Client: I have an antibody Fv designed against the Arabidopsis protein-tyrosine-phosphatase MKP1.

The target sequence: ECSKVADHIYVGGDAVAKDKSILKNNGITHILNCVGFICPEYFKSDFCYRSLWLQDSPSEDITSILYDVFDYFEDVREQSGRIFVHCCQGVSRSTSLVIAYLMWREGQSFDDAFQYVKSARGIADPNMGFACQLLQCQKRVHA

The starting design: VH: EVQLVESGGGLVQPGRSLRLSCTASGFTFGDYAMDWVRQAPGKGLEWVAEIRSKAYGGTTYYAESVKGRFTISRDDSKSIVYLQMNSLRTEDTALYYCTRERYFQWYFDYWGKGTTVTVSS VL: DIQMTQSPSSVSASVGDRVTITCRASQSIRSYLNWYQQKPGKAPKLLIYKASSLQSGVPSRFSGSGSGTDFTLTISSLQPEDFASYFCQQGYSTPWTFGGGTKVEME

The predicted pose of the binder on its target:
Amino acid sequence: ECSKVADHIYVGGDAVAKDKSILKNNGITHILNCVGFICPEYFKSDFCYRSLWLQDSPSEDITSILYDVFDYFEDVREQSGRIFVHCCQGVSRSTSLVIAYLMWREGQSFDDAFQYVKSARGIADPNMGFACQLLQCQKRVHA
Amino acid sequence: EVQLVESGGGLVQPGRSLRLSCTASGFTFGDYAMDWVRQAPGKGLEWVAEIRSKAYGGTTYYAESVKGRFTISRDDSKSIVYLQMNSLRTEDTALYYCTRERYFQWYFDYWGKGTTVTVSS
Amino acid sequence: DIQMTQSPSSVSASVGDRVTITCRASQSIRSYLNWYQQKPGKAPKLLIYKASSLQSGVPSRFSGSGSGTDFTLTISSLQPEDFASYFCQQGYSTPWTFGGGTKVEME
Repeated sequence: ECSKVADHIYVGGDAVAKDKSILKNNGITHILNCVGFICPEYFKSDFCYRSLWLQDSPSEDITSILYDVFDYFEDVREQSGRIFVHCCQGVSRSTSLVIAYLMWREGQSFDDAFQYVKSARGIADPNMGFACQLLQCQKRVHA
Repeated sequence: EVQLVESGGGLVQPGRSLRLSCTASGFTFGDYAMDWVRQAPGKGLEWVAEIRSKAYGGTTYYAESVKGRFTISRDDSKSIVYLQMNSLRTEDTALYYCTRERYFQWYFDYWGKGTTVTVSS
Repeated sequence: DIQMTQSPSSVSASVGDRVTITCRASQSIRSYLNWYQQKPGKAPKLLIYKASSLQSGVPSRFSGSGSGTDFTLTISSLQPEDFASYFCQQGYSTPWTFGGGTKVEME
């Protein structure tokens, strides 16, 4: 399922990433593929792609790429585009990046950003390592 | 203080191979994608190859004109990017620039001075 | 592949002139258009990224505009050091592609 989790941000799994009609029906212009080692850029002629190689592991360091991701989300918003962020199931990796963005952009606490994302996509469930990392960097991203 | 220094160019016969090197300094090399861009004598710019940083999969991309013949690689511990050029053709004759790109930034903000490759019988 | 068409191929101008260079993409590249300056015998230098953002250290007489398929680089008052070739480049998707260049030369 393709979930709208912020004004210009949609989240889903690989099943949505493979479906051009769902992506076009939601007005998607940009794609962030969190699992480039598994999923290819399915519709490169139709959408602007950027890919990451994130494992769904508590030991995976997501903080090192956060500001690159924030810049990309902001580029999309400034262009009045819509970005689809996906991993395999749209549960941990993709939702963690959106939670981090809301913390940075809106000044929300981790808990508030998580609840906001979870209200839009009920299966959102960052792994414990990602959750810990976002809690630890909360002061930095609010600065 | 960002510096990109290319080497390994020269005169070679068609069908032969060369390996170009680009030594980088003045920045955290492992955070950036690196590219090769070439310019034939009196001509415009042609992108040749890209290698992304490890954080973005270390994946490589090639212009169609060089696919299957050229291989880009990197050694982050030495801050060096390489271009292995096999089965060289006369149309590969050009000045080859090493360029820096952060993958998500999608522009080439620093360029080396280039190294000349001449493919001639 | 996204084709970038640049015009004019050359322009003769004098110091103080306003110079306008255009770049057209074969499909929408939104705002992912960059401009480079290349002086004879030198490597290209980034001037403008994201269609209109000036790279650090670039004089304010350089400006960029446009979105979608049509883009413009403007030099508001040409200086002696601005005689050079200028290239556009799309950063929308690989393969990254350049325009054919515009040579700005002294009249």

How does it sit?

Consultant: Heavy-chain Phe104 nestles among target Leu32, Arg50, Leu52, Asp68, Val69 and Tyr72, where strands meet a helix. Heavy-chain Tyr56 lies nearby, and the light chain reaches target His30, Cys48 and Gln79. Numbering is sequential along each chain. All structures and outcomes here come from computation, not laboratory measurement.

Client: What does heavy-chain R52Y/Y103P/W106Y do?

Consultant: Heavy-chain Arg52 grazes target Glu41 and Ser51, Tyr103 hydrogen-bonds to that serine's backbone, and Trp106 rests on target Arg50. Predicted affinity falls sharply. No reliable pose emerges, so the contacts cannot single out a cause.

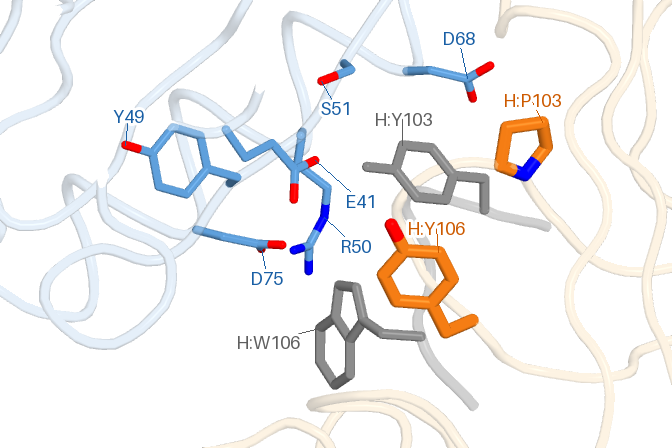
Heavy-chain Y103P/W106Y, old side chains gray and new ones orange, with target residues including Arg50 and Ser51 in blue. These views use one predicted model apiece and draw its polar contacts as dashes; some don't hold up in repeat predictions, and the text doesn't count them.

Client: And heavy-chain Y103P/W106Y with light-chain K50R?

Consultant: The heavy-chain residues start as before, and light-chain Lys50 forms a salt bridge with target Asp75. This scores below the baseline, which is still the starting design. The arginine keeps the bridge, the tyrosine stays on target Arg50, and the proline trades a hydrogen bond for contact with target Asp68. Light-chain Arg30 loses its hydrogen bonds to target Gln79, which may contribute.

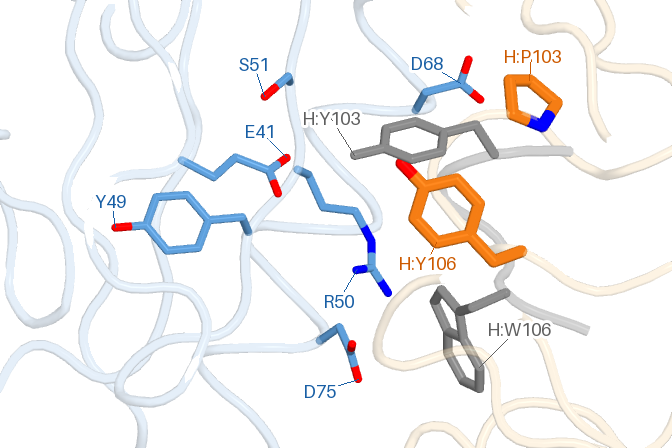
Heavy-chain Y103P/W106Y near target Arg50, Ser51 and Asp68.

Client: What about heavy-chain Y56W/G57W with light-chain Y32H?

Consultant: Heavy-chain Tyr56 covers target Leu52 and Ile65 and hydrogen-bonds to Asp68, while heavy-chain Gly57 skims target Trp53. Light-chain Tyr32 hydrogen-bonds to target His30 and Gln79. The variant is far less likely to bind, by the model. Its placement is uncertain, but replacing two well-connected tyrosines is plausibly costly.

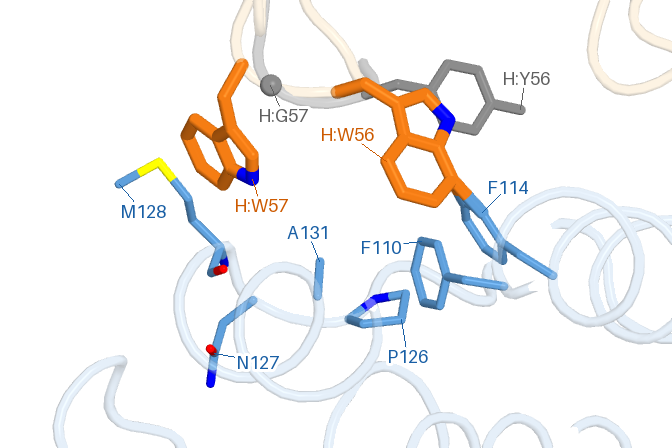
Heavy-chain Y56W/G57W, with the old binder overlaid on the new pose, near target Phe110, Phe114 and Met128.

Client: How does heavy-chain A33V/G58Y/W106Y fare?

Consultant: Of these, only Trp106 has a steady partner, target Arg50. Predicted affinity rises, and this becomes the baseline. Heavy-chain Tyr106 still lies against that arginine, and light-chain Tyr92 gains a backbone hydrogen bond to it. The smaller ring may let the loops settle closer, although heavy-chain Val33 and Tyr58 could help without lasting contacts.

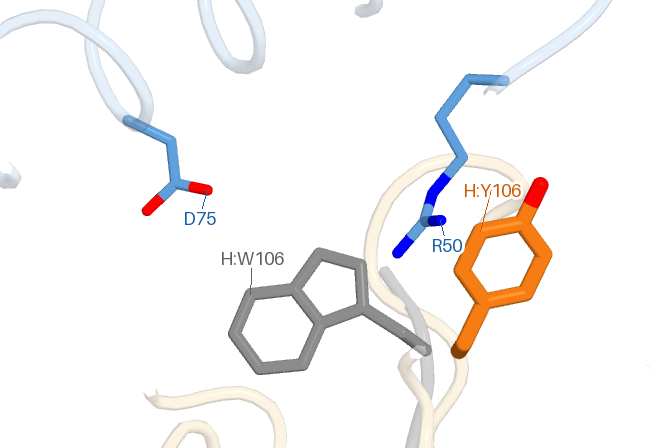
Heavy-chain W106Y with target Arg50 and Asp75.

Client: What happens with heavy-chain F104Y and light-chain T94E?

Consultant: The phenylalanine occupies its largely hydrophobic pocket, and the threonine's backbone bonds to target Lys44. The pair scores about level with the baseline and is not kept. The glutamate preserves that bond. The tyrosine leaves target Leu32, Leu52 and Val69 and bonds to the Asp71 backbone, so polar gains may offset lost packing.

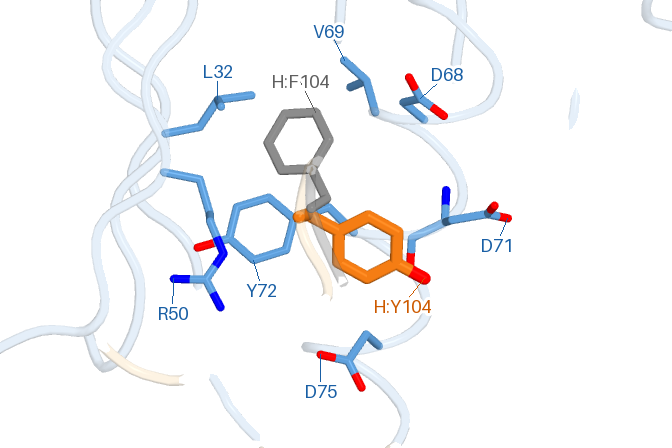
Heavy-chain F104Y among target Leu32, Arg50, Asp71 and Tyr72.

Client: And heavy-chain G57N/T59A?

Consultant: The glycine brushes target Trp53, and the threonine leans on it. Predicted affinity hardly moves, so the baseline stays. The asparagine bonds to the tryptophan's backbone, and the alanine retains contact. The added bond may merely repay the cost of shedding water.

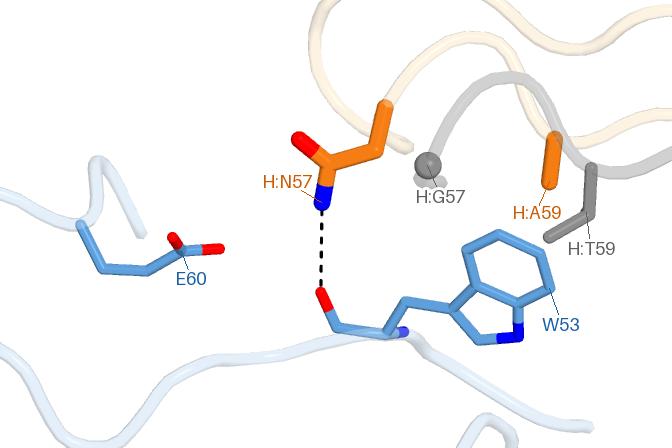
Heavy-chain G57N/T59A beside target Trp53 and Glu60.

Client: What of heavy-chain V33A/A55T/Y103W?

Consultant: Heavy-chain Val33 has no steady partner, Ala55 lightly meets target Trp53, Ser64 and Ile65, and heavy-chain Tyr103 bonds to the target Ser51 backbone. This is expected to be a much weaker binder. Crowding by the larger threonine or tryptophan is possible, but there is no dependable pose to show it.

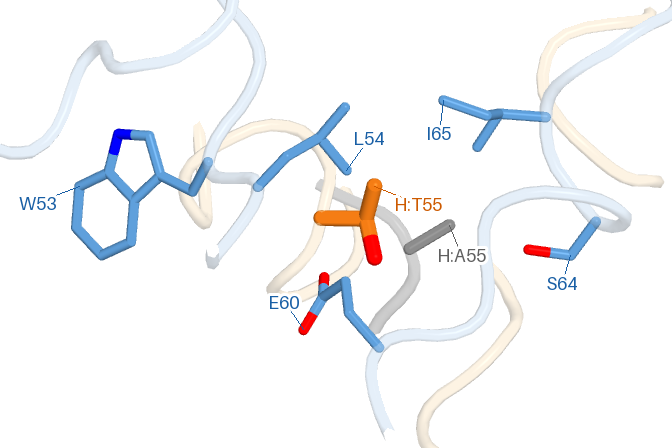
Heavy-chain A55T near target Trp53, Ser64 and Ile65.

Client: What does light-chain S93N do?

Consultant: The serine only just reaches target Lys44. Predicted affinity rises sharply, and the substitution joins the baseline. The asparagine hydrogen-bonds to the backbones of target Lys44, Phe47 and Tyr49. Its amide reaches farther than a serine hydroxyl and offers separate donor and acceptor groups, which probably suits this loop. Heavy-chain Arg52 also gains a bond to the target Ser51 backbone. Here one substitution earns the credit.

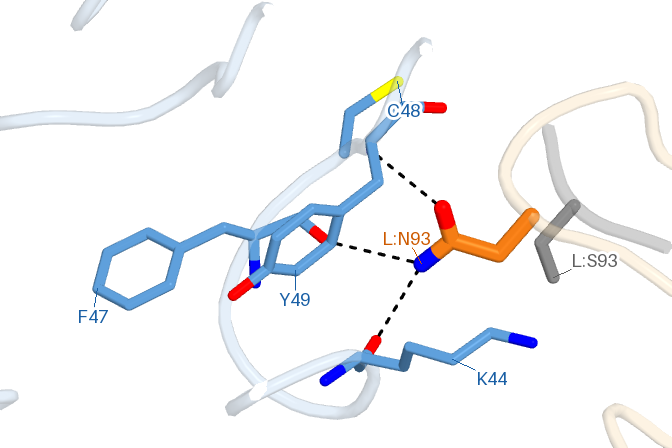
Light-chain S93N with target Lys44, Phe47, Cys48 and Tyr49.

Client: How about heavy-chain T59A/Q105Y?

Consultant: The threonine touches target Trp53, while the glutamine holds no lasting contact. The design is about as likely to bind, by the model, and is set aside. The alanine keeps its contact, and the tyrosine meets target Tyr72 and Asp75, bonding to the Asp71 and Tyr72 backbones. The contacts do not explain why this brings no gain.

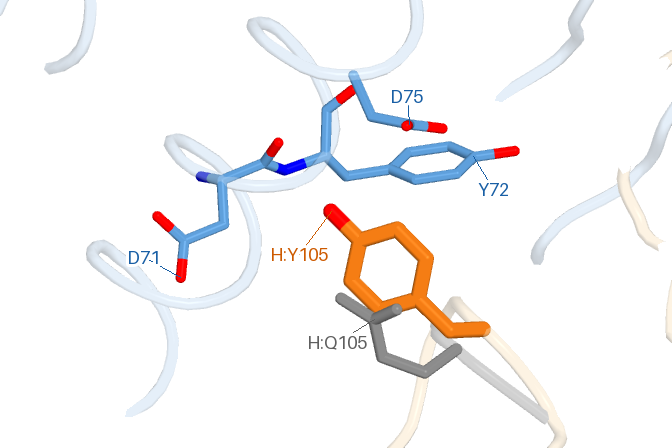
Heavy-chain Q105Y beside target Asp71, Tyr72 and Asp75.

Client: And heavy-chain G57H/Y103P with light-chain S31N?

Consultant: In this baseline the glycine and serine lack steady partners, and the tyrosine bonds to the target Ser51 backbone. The trial scores above the baseline, and all three substitutions carry forward. Heavy-chain His57 lies against target Trp53, bonding to its backbone and to target Glu60. The proline meets target Asp68, and the asparagine grazes target Gln79. Histidine's polar ring may be the main help, but it is not tested alone.

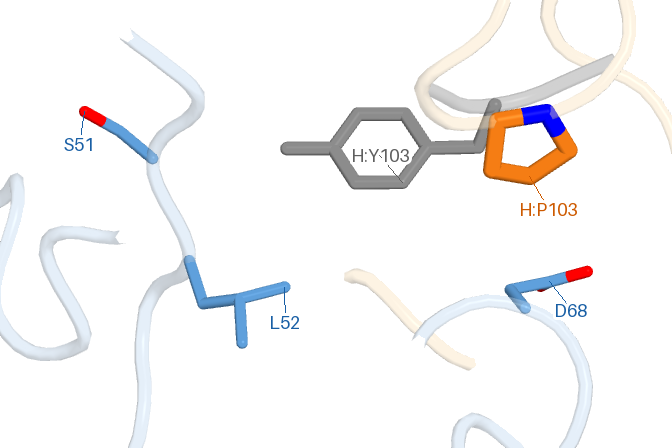
Heavy-chain Y103P near target Ser51, Leu52 and Asp68.

Client: What comes of heavy-chain P103Y/Y106W with light-chain N93W?

Consultant: The proline touches target Asp68, the tyrosine touches target Arg50, and the asparagine holds the backbone around target Phe47. Predicted affinity falls steeply. The restored heavy-chain residues resume their earlier contacts, but light-chain Trp93 merely rests on target Lys44. Losing the amide's bonds is a likely cause, though heavy-chain Arg102 also loses a salt bridge to target Asp68.

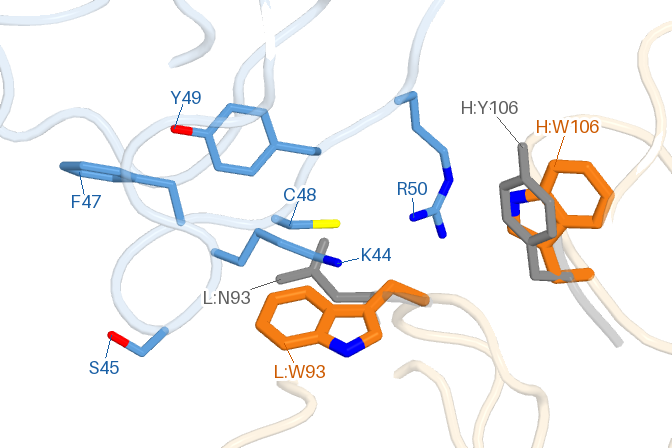
Light-chain N93W and heavy-chain Y106W with target Lys44, Phe47, Tyr49 and Arg50.

Client: What about light-chain N31Y?

Consultant: The asparagine makes glancing contact with target Gln79. Predicted affinity is essentially unchanged, and the baseline stands. The tyrosine lies against target Asp75 and Gln79 and bonds to the aspartate. However, heavy-chain Phe104 loses its backbone bond to target Arg50, and heavy-chain Tyr106 its packing there, perhaps cancelling the gain.

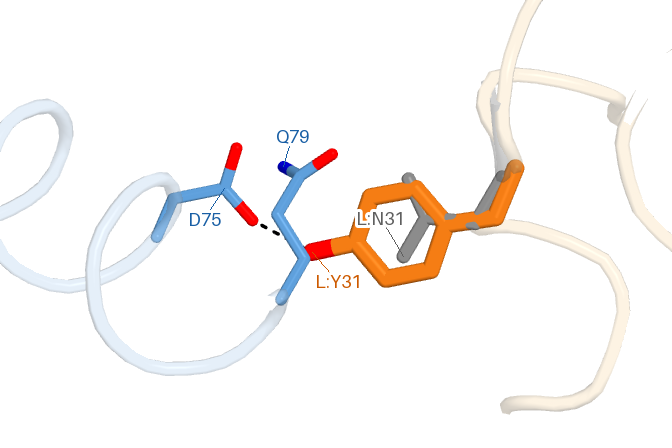
Light-chain N31Y beside target Asp75 and Gln79.

Client: And heavy-chain V33A/T59A/P103Y?

Consultant: The valine has no steady contact, the threonine meets target Trp53, and the proline meets target Asp68. This scores about the same and is not adopted. Heavy-chain Ala59 still reaches the tryptophan, while the tyrosine only skims the aspartate, whose bridge to heavy-chain Arg102 disappears. Neither proline nor bridge seems essential.

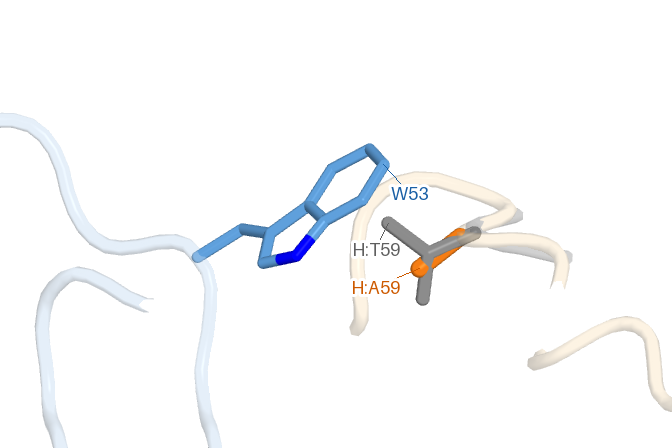
Heavy-chain T59A with target Trp53.

Client: How does heavy-chain V33A/T59A compare?

Consultant: Again the valine is unengaged and the threonine sits on target Trp53. This is expected to be a slightly weaker binder. The alanines leave those contacts unchanged, so the small drop is unexplained.

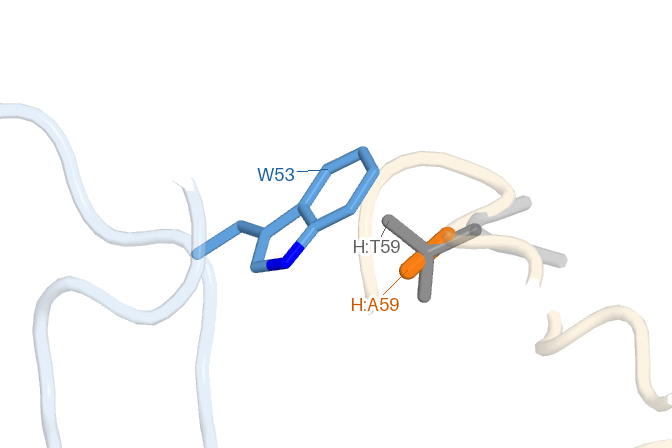
Heavy-chain T59A next to target Trp53.

Client: Which design is best overall?

Consultant: The one carrying heavy-chain A33V/G57H/G58Y/Y103P/W106Y and light-chain S31N/S93N. Its predicted affinity is far above the starting design's, and its interface is confidently modelled.

Its sequence: VH: EVQLVESGGGLVQPGRSLRLSCTASGFTFGDYVMDWVRQAPGKGLEWVAEIRSKAYHYTTYYAESVKGRFTISRDDSKSIVYLQMNSLRTEDTALYYCTRERPFQYYFDYWGKGTTVTVSS VL: DIQMTQSPSSVSASVGDRVTITCRASQSIRNYLNWYQQKPGKAPKLLIYKASSLQSGVPSRFSGSGSGTDFTLTISSLQPEDFASYFCQQGYNTPWTFGGGTKVEME

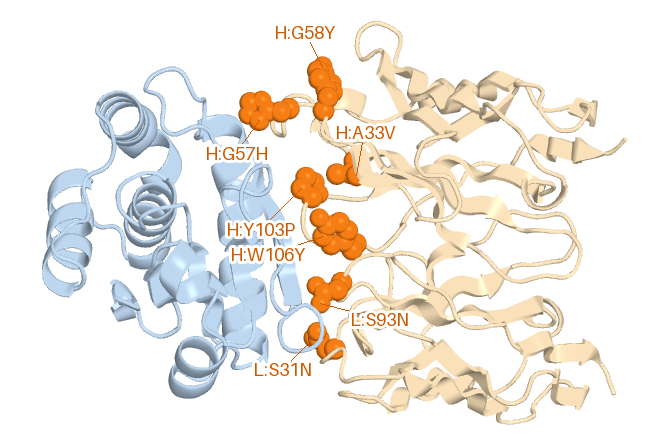
The final complex, with the target pale blue, the binder pale orange and side chains that differ from the start as orange spheres.

Client: So what does this target want from a binder?

Consultant: The predictions most clearly favor asparagine at light-chain 93, bonding to the target backbone at Lys44, Phe47 and Tyr49. The favored interface keeps aromatics at heavy-chain 104 in the pocket, heavy-chain 56 by target Asp68 and light-chain 32 by target His30 and Gln79, plus a positive charge at light-chain 50 facing target Asp75. Heavy-chain Tyr106 on target Arg50 and heavy-chain His57 on target Trp53 are favored too, though only as parts of combinations.

The predictions argue against combinations placing tryptophan at light-chain 93 or heavy-chain 56, 57 or 103. Extra tyrosine contacts around target Asp75 bring no predicted gain, so more contact alone does not appear to be enough.